# Minibinder design against an alphaproteobacterial site-specific integrase

The target was a site-specific integrase from Alphaproteobacteria.

Target sequence: MASAVFRYGIATGRCSSDPTADLRGALKPAKGVKHHATLAAKDLPRFLGRLESYQGDLTKLAMELALLTFVRTAELRFAVWWEFDDLQGPNPIWRIPEDRMKMRKTHLVPLSRQAVSVLRRLRQLNAISPFLFPANTKRGVISENTLLFALYRMGYKGRATVHGFRSLASTLLNEAQFNRDWIEMQLAHADNSVRGVYNAAQWLPGRRKMLQWWADYIENCRG

Starting binder sequence: DDDDDFELDEDDEILASFLRRVYRRGLLAEVAKNMSPIQLKYYARLLRVVLREDDDDEEEEEQ

In silico complex, binder last:
């Protein structure tokens, strides 16, 4: 099943229905606990069409970058331009410093060509602020509610969250049979097993290919 | 009480850590450029927390 998804996505470049999307536990919480509703993979083409039509350029670009990188929302919202390197070169990368990661380890995020395109469009919207996503809030950046209410306006209340992009990406990348260590490192999951501390950068070439594949997959779902 | 909360908001912790980095690199003026008065006041509050921690070390050096 995972092999079929992987081969179909690569060979045809089309997003296919994913039978594992039927295994939905994401909509069960009812008690004010964190709600991490996850977009079903079969809904991705429709979701992307709604996002394409979204009025609000900064928020649209925030959601696109979140989908392409599947970082945590706090990591996204507080992004600053000097965390990004090599955007016009062969190895664009986002370096999230350890002091703003929950696991207190610098997070290196390779950037697909589509993610770089999002960043260029962001630069055109905002030439002054050090933040990628400046807003007229006390903290100076977009809030969690900015992203949440955008999803509500798109018709995805209870059906998707920005945090849920991580589960979507993890499921589809595992089913496409990418290296599990690459996926876990991209998600910035704590790995307390012994030797995860030796060199985060050792996975960069593989993760760069994986994120480029992911961005191409999303782009092909648009049609 | 069961909130402990005068917790620092997670967003506040992230911003405080960012401000420590900005302060150490001499970039405060750049970050504060074009901030609203409300944002400046909020950032100043967080920066005082950050500098208080550094003062506790007595290793707050001029650089």
């Amino acid at each position: 099943m995972a092999s079929a998804v992987f081969r179909y996505g690569i060979a045809t470049g089309r997003c296919s229905s994913d039978p594992t999307a039927d295994l939905r536990g994401a909509l069960k919480p009812a008690k004010g606990v964190k709600h991490h509703a996850t977009l079903a993979a079969k809904d991705l083409p429709r979701f992307l069409g709604r996002l394409e039509s979204y009025q609000g350029d900064l928020t649209k670009l925030a959601m696109e970058l979140a989908l392409l990188t599947f970082v945590r929302t706090a990591e996204l919202r507080f992004a600053v331009w000097w965390e990004f390197d090599d955007l016009q070169g062969p190895n664009p990368i986002w370096r999230i410093p350890e002091d703003r990661m929950k696991m207190r380890k610098t997070h290196l995020v390779p950037l697909s060509r589509q993610a770089v395109s999002v960043l260029r469009r962001l630069r055109q919207l905002n030439a002054i602020s050090p933040f990628l996503f400046p807003a007229n809030t006390k903290r100076g950046v977009i809030s969690e509610n900015t992203l949440l209410f955008a999803l509500y306006r798109m018709g995805y209340k209870g059906r998707a969250t920005v945090h849920g992009f991580r589960s979507l990406a993890s499921t589809l990348l595992n089913e496409a049979q990418f290296n599990r260590d690459w996926i876990e490192m991209q998600l910035a999951h704590a790995d307390n097993s012994v030797r995860g501390v030796y060199n985060a950068a050792q996975w960069l070439p593989g993760r760069r290919k994986m994120l480029q594949w992911w961005a191409d997959y999303i782009e092909n779902c648009r049609g | 009480d069961d909130d402990d909360d005068f917790e620092l908001d997670e967003d506040d912790e992230i911003l405080a850590s960012f401000l420590r980095r900005v302060y150490r690199r001499g970039l405060l003026a750049e970050v504060a450029k074009n901030m609203s008065p409300i944002q400046l006041k909020y950032y100043a509050r967080l920066l005082r927390v950050v500098l208080r921690e550094d003062d506790d070390d007595e290793e707050e050096e001029e650089q």

Nothing here was measured: the structures were predicted, and each effect on binding was a computational judgment drawn from how a model rated the interface.

Step 1. The binder replacement Q39->E ranked far below the starting design. In helix 3, Q39 had hydrogen-bonded to the target backbone at A135 and T137 and rested against target K138 and G140. With glutamate, the model found no reliable placement for the binder. Glutamate has nearly the same shape but is charged and lacks the amide's hydrogen-bond donor, which suggested that this loop needed the neutral amide.

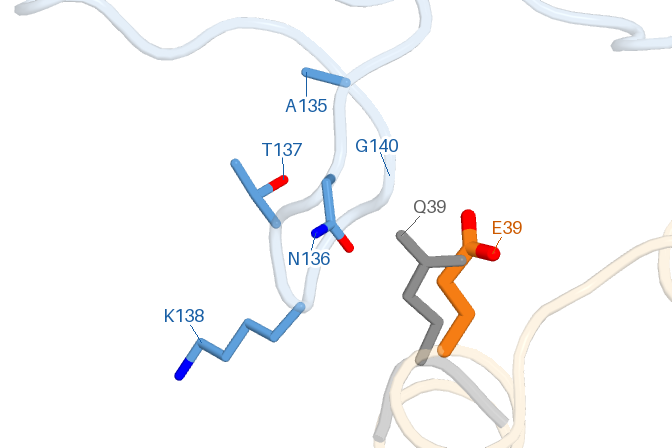
Q39->E beside target A135, N136, T137, K138 and G140, with the old side chain in gray, the new one in orange and target residues in blue. These views use one predicted model apiece and draw its polar contacts as dashes; the text goes by what most predictions agree on, which may be fewer bonds.

Step 2. Y43->F came out ahead in the prediction and became the running best. The helix 3 tyrosine had touched target F131 and R139 and hydrogen-bonded to the R139 backbone. Phenylalanine kept only the packing against R139, while binder L15 gained contact with target F131. The hydroxyl was apparently dispensable, and removing it may have let the nearby nonpolar groups fit together better.

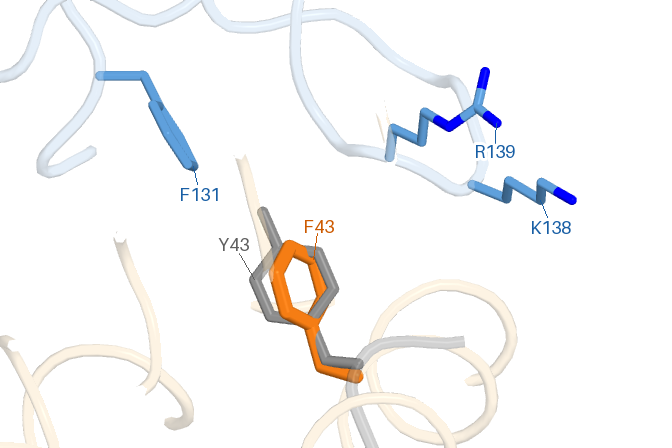
Y43->F with target F131, K138 and R139.

Step 3. S17->Y, R21->K, V22->I and Y42->R together gave a large predicted loss. In helix 1, S17 had touched target D99, R21 had met P97 and formed a salt bridge with D99, and V22 had leaned on W82. Binder Y42 had lain against target K138 and R139. The variant could not be placed with confidence. An arginine beside those positive residues may have been repelled, but no single replacement could be blamed.

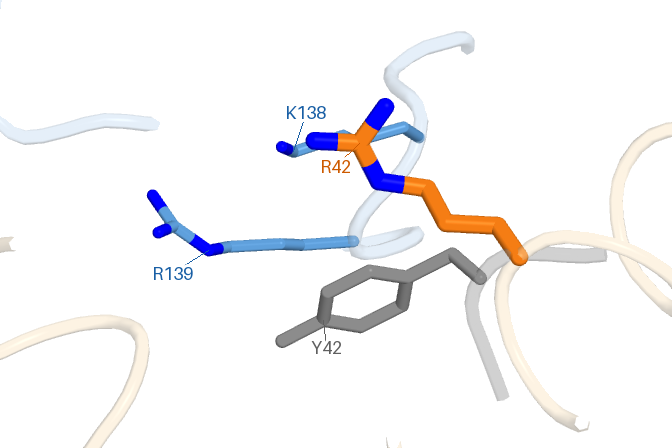
Y42->R near target K138 and R139, with the variant laid onto the earlier pose.

Step 4. With F18->I, the design was a poorer predicted binder than the running best. The helix 1 ring had sat against target V80, W82 and F131. Isoleucine kept F131 but otherwise met F78 and R100, so the smaller, branched side chain probably could not span the hydrophobic patch as the ring had.

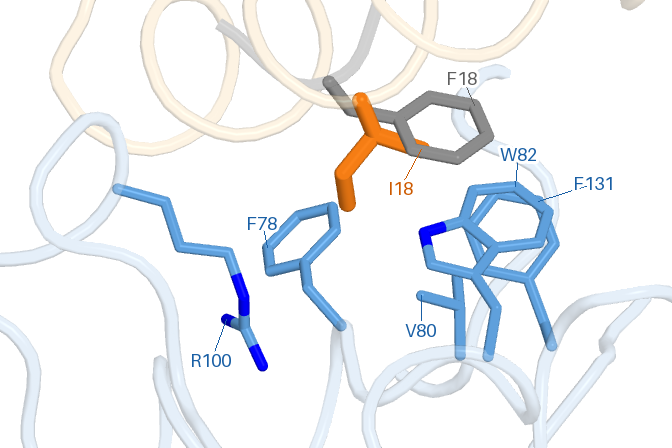
F18->I among target F78, V80, W82, R100 and F131.

Step 5. The combination of D9->E, D11->F, V31->L and Y42->F was much less likely to bind, by the model. Binder D9 had formed a salt bridge with target R139, and D11 with both R77 and R139. Binder V31 had touched target W82, and Y42 had covered K138 and R139. No dependable complex emerged. Removing the charge at position 11 was a plausible cause, though this step did not separate it from the other changes.

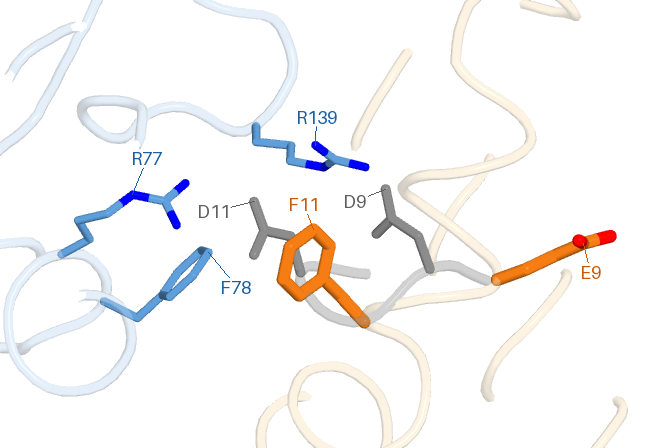
D11->F and D9->E near target R77, F78 and R139, superimposed on the earlier pose.

Step 6. I14->V fell far behind in the prediction. In helix 1, I14 had packed against target F78 and R100, and with valine the binder's position became uncertain. Valine is one carbon smaller and may have lacked the reach for those residues, although the contacts hardly explained so large an effect.

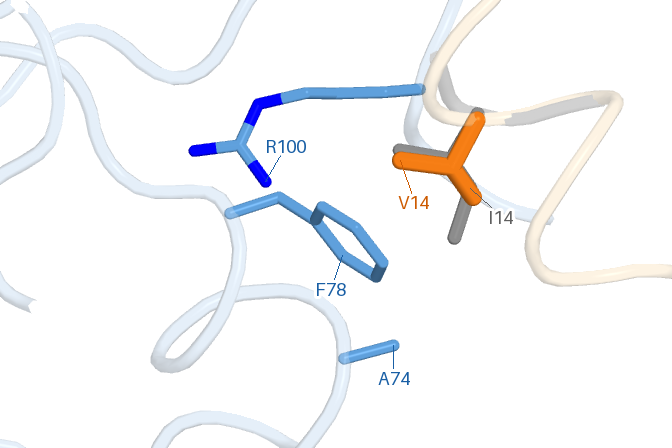
I14->V overlaid on the earlier pose, with target A74, F78 and R100.

Step 7. L15->Q, S17->K, V22->Y and Q39->Y, made together, ranked much lower than the running best. Binder L15 had nestled against target F78, F131 and R139, while S17 had met D99 and V22 had met W82. Binder Q39 had held the target backbone at A135 and T137. The model did not settle on a binding mode. A polar group among aromatic rings and the loss of the amide at position 39 were both possible reasons.

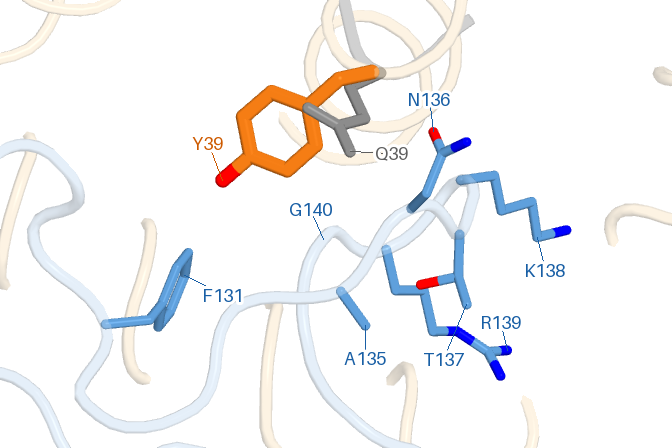
Q39->Y on the earlier pose, with target F131, A135, N136, T137, K138, R139 and G140.

Step 8. D12->T, V22->L, R25->L and I38->Y produced a far poorer predicted binder. D12 had paired with target R139 and I38 had packed against target K138. Binder V22 had contacted target W82, which R25 only grazed. The new pose was too uncertain to interpret. Threonine could not preserve the salt bridge, but its share of the loss remained unknown.

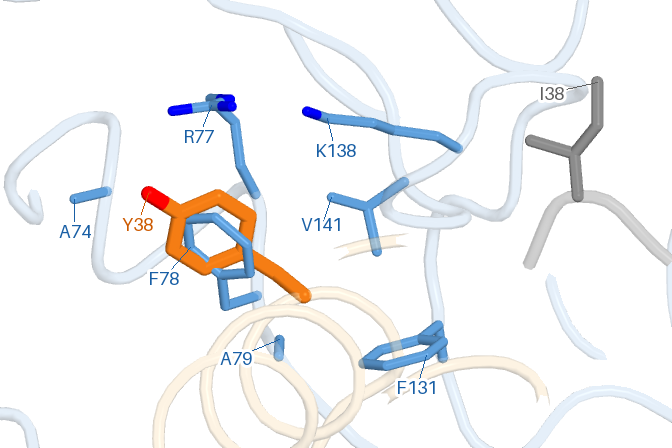
I38->Y laid onto the earlier pose, with target A74, R77, F78, A79, F131, K138 and V141.

Step 9. The set D11->E, S17->K, N34->F and Y42->E came out far behind in the prediction. Binder D11 had bridged target R77 and R139, S17 had touched D99, N34 in helix 2 had touched I128, and Y42 had lain along K138 and R139. No trustworthy pose resulted. The set kept an acid at position 11 and added another near the basic loop, so matching charges was apparently not enough to offset the other changes.

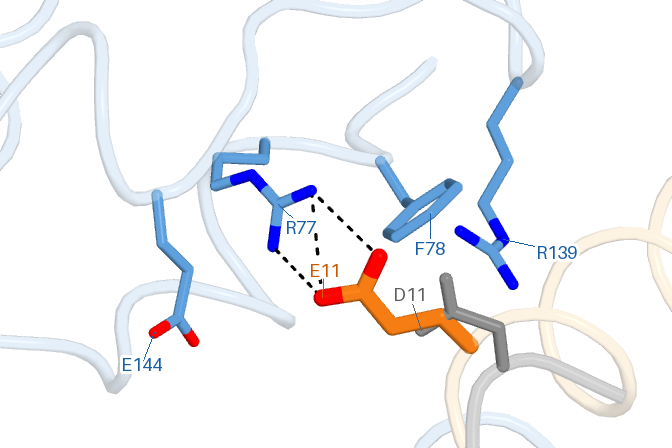
D11->E with target R77, F78, R139 and E144.

Step 10. I14->Q ranked about level with the running best and was not kept. Glutamine retained the contacts with target F78 and R100, added A74, and hydrogen-bonded to the backbone and side chain of R100. Elsewhere, binder E10 reached target A74 and S17 gained a hydrogen bond to target D99, while binder L27 lost target W82. That loss, or the cost of taking an amide out of water, may have cancelled the benefit of the new bonds.

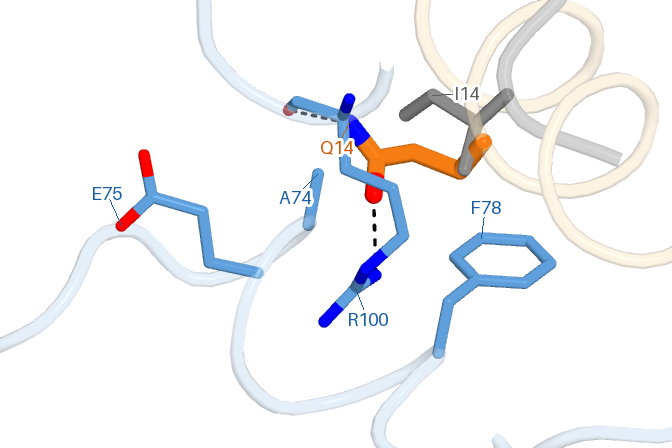
I14->Q with target A74, E75, F78 and R100.

Step 11. R25->I brought a large predicted loss. The helix 1 arginine had only brushed target W82, and isoleucine made no consistent contact with the target. So small a difference in contacts did not explain the result.

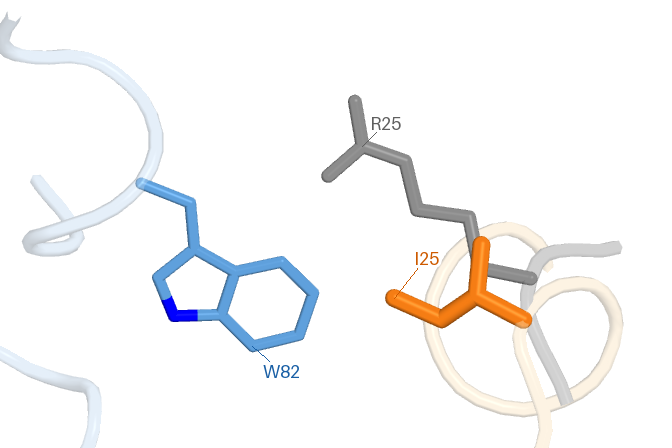
R25->I beside target W82.

Step 12. F43->M left the design less likely to bind, by the model. Methionine still lay against target R139, as phenylalanine had, but binder L15 lost target F131 and binder I38 lost target K138. The rigid ring may have supported neighbouring side chains in a way that flexible methionine could not.

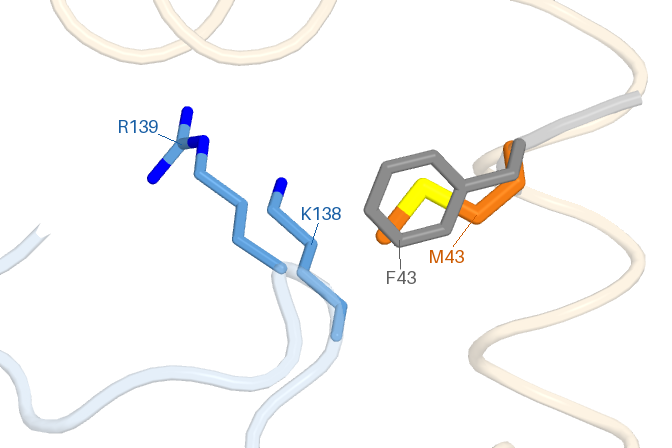
F43->M with target K138 and R139.

Step 13. With E10->Y, I14->A, F18->A and N34->E, the design ranked far lower. Binder E10 had made only glancing contact with target K102, and N34 had touched I128. Binder I14 had covered target F78 and R100, and F18 had covered V80, W82 and F131. The model could not position the variant reliably. The alanines removed much of helix 1's packing surface, a likely cause given the losses with smaller side chains in steps 4 and 6.

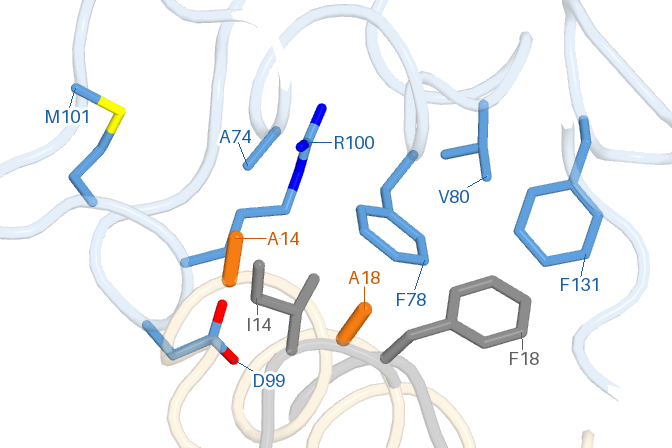
F18->A and I14->A superimposed on the earlier pose, with target A74, F78, V80, D99, R100, M101 and F131.

Step 14. D11->M made a much poorer predicted binder. The helix 1 aspartate had formed salt bridges with target R77 and R139 and packed against F78 and R139, whereas the variant had no well-defined placement. Methionine can pack but cannot pair with arginine, so this single replacement pointed to the carboxylate as the important feature.

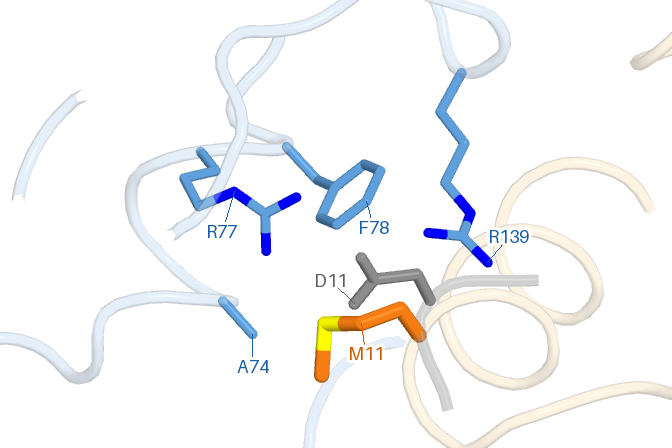
D11->M with target A74, R77, F78 and R139.

Step 15. I14->Q, V22->A, N34->T and S36->T together ranked higher, and all joined F43 in the new running best. Q14 again added target A74 and hydrogen bonds to R100, and A22 kept valine's contact with target W82. T34 reached target P130 as well as I128, and T36 brushed target N136 where serine had made no lasting contact. Binder S17 gained a hydrogen bond to target D99 and packing against R100, and binder M35 met P130, although L15 lost target F78 and F131. Because I14->Q alone had changed little, the gain presumably depended on one or more of its companions, perhaps through broader coverage of P130.

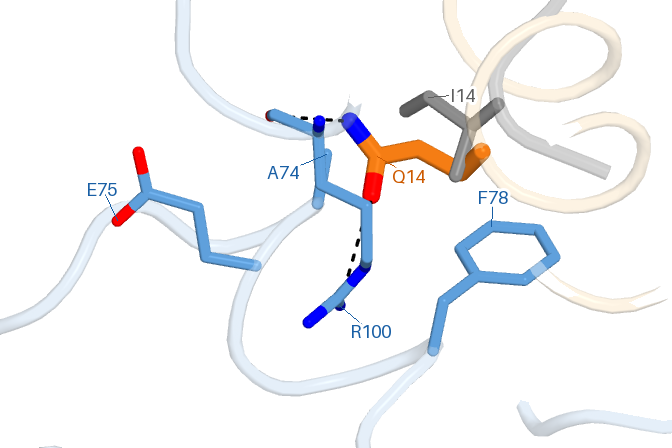
I14->Q among target A74, E75, F78 and R100.

Step 16. L8->A, D12->E, Q14->L and T34->S amounted to a large predicted loss against the running best. The binder shifted on the target. A8 gained a backbone hydrogen bond to target R139, but binder D9 and D11 lost their salt bridges to that arginine, and E12 only grazed it where D12 had paired with it. L14 packed against target F78 and R100 without glutamine's hydrogen bonds, S34 lost target P130, and S17 lost R100. Disruption of the acidic cluster around R139 probably mattered, though the replacement responsible was not isolated.

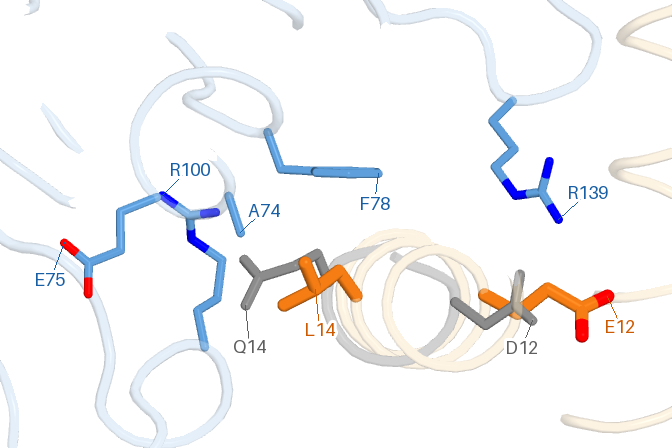
Q14->L and D12->E with target A74, E75, F78, R100 and R139.

Step 17. D9->S, R21->E, A22->V and T34->F put the design far behind in the prediction. Position 9 went from a salt bridge with target R139 to a faint touch. Binder E21 met target W82 in place of P97, and V22 stayed on W82. F34 contacted target S129 and P130 but not I128, and binder M35 lost P130 and F131. The missing salt bridge, a new acid near target D99 and a bulky ring beside binder M35 could each have contributed.

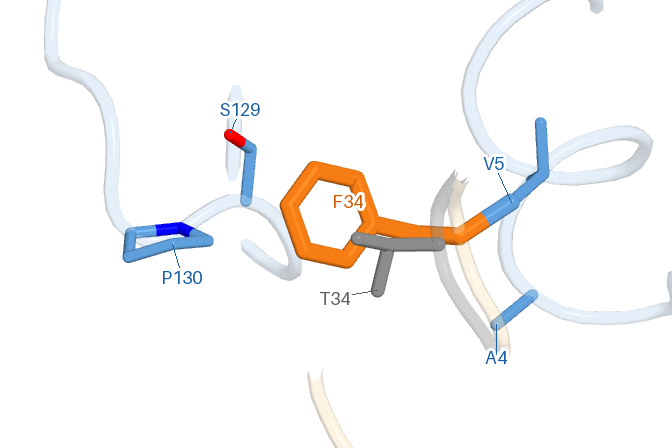
T34->F with target A4, V5, S129 and P130, the old binder laid onto the new pose.

Step 18. I38->R made essentially no predicted difference, and isoleucine stayed. Both side chains packed against target K138 from helix 3. Arginine's aliphatic stem may have stood in for isoleucine while its charge stayed clear of the lysine's.

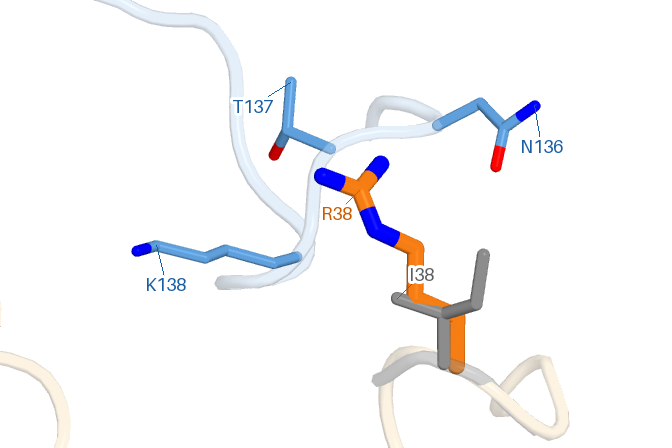
I38->R with target N136, T137 and K138.

The best design overall came from step 15. It carried I14->Q, V22->A, N34->T, S36->T and Y43->F, ranked far higher than the start, and had a confidently predicted interface.

Final binder sequence: DDDDDFELDEDDEQLASFLRRAYRRGLLAEVAKTMTPIQLKYFARLLRVVLREDDDDEEEEEQ

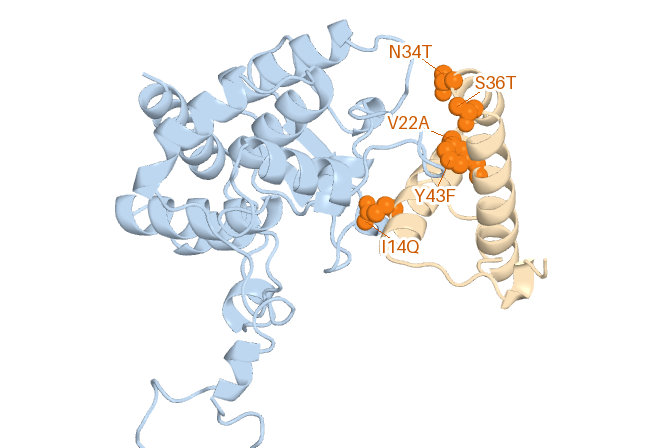
The whole final complex, with the target in pale blue, the binder in pale orange and side chains that differ from the start as orange spheres.

Against this target, the predictions favored aspartates at binder positions 9, 11 and 12 around target R139, with D11 also reaching R77. They favored phenylalanine at 18 for the hydrophobic patch of target V80, W82 and F131, glutamine at 39 for the loop backbone at A135 and T137, and phenylalanine over tyrosine or methionine at 43. Position 14 accepted isoleucine or glutamine against target F78 and R100, and position 38 accepted isoleucine or arginine against K138. Support for binder D9, D12, A22, T34, T36 and Y42 was less direct, since they were changed only in groups.

The changes to avoid, by the model, were a nonpolar residue at 11, a smaller side chain such as valine at 14 or isoleucine at 18, and an acid at 39. The predictions also favored leaving binder R25 in place, despite its modest contact with target W82.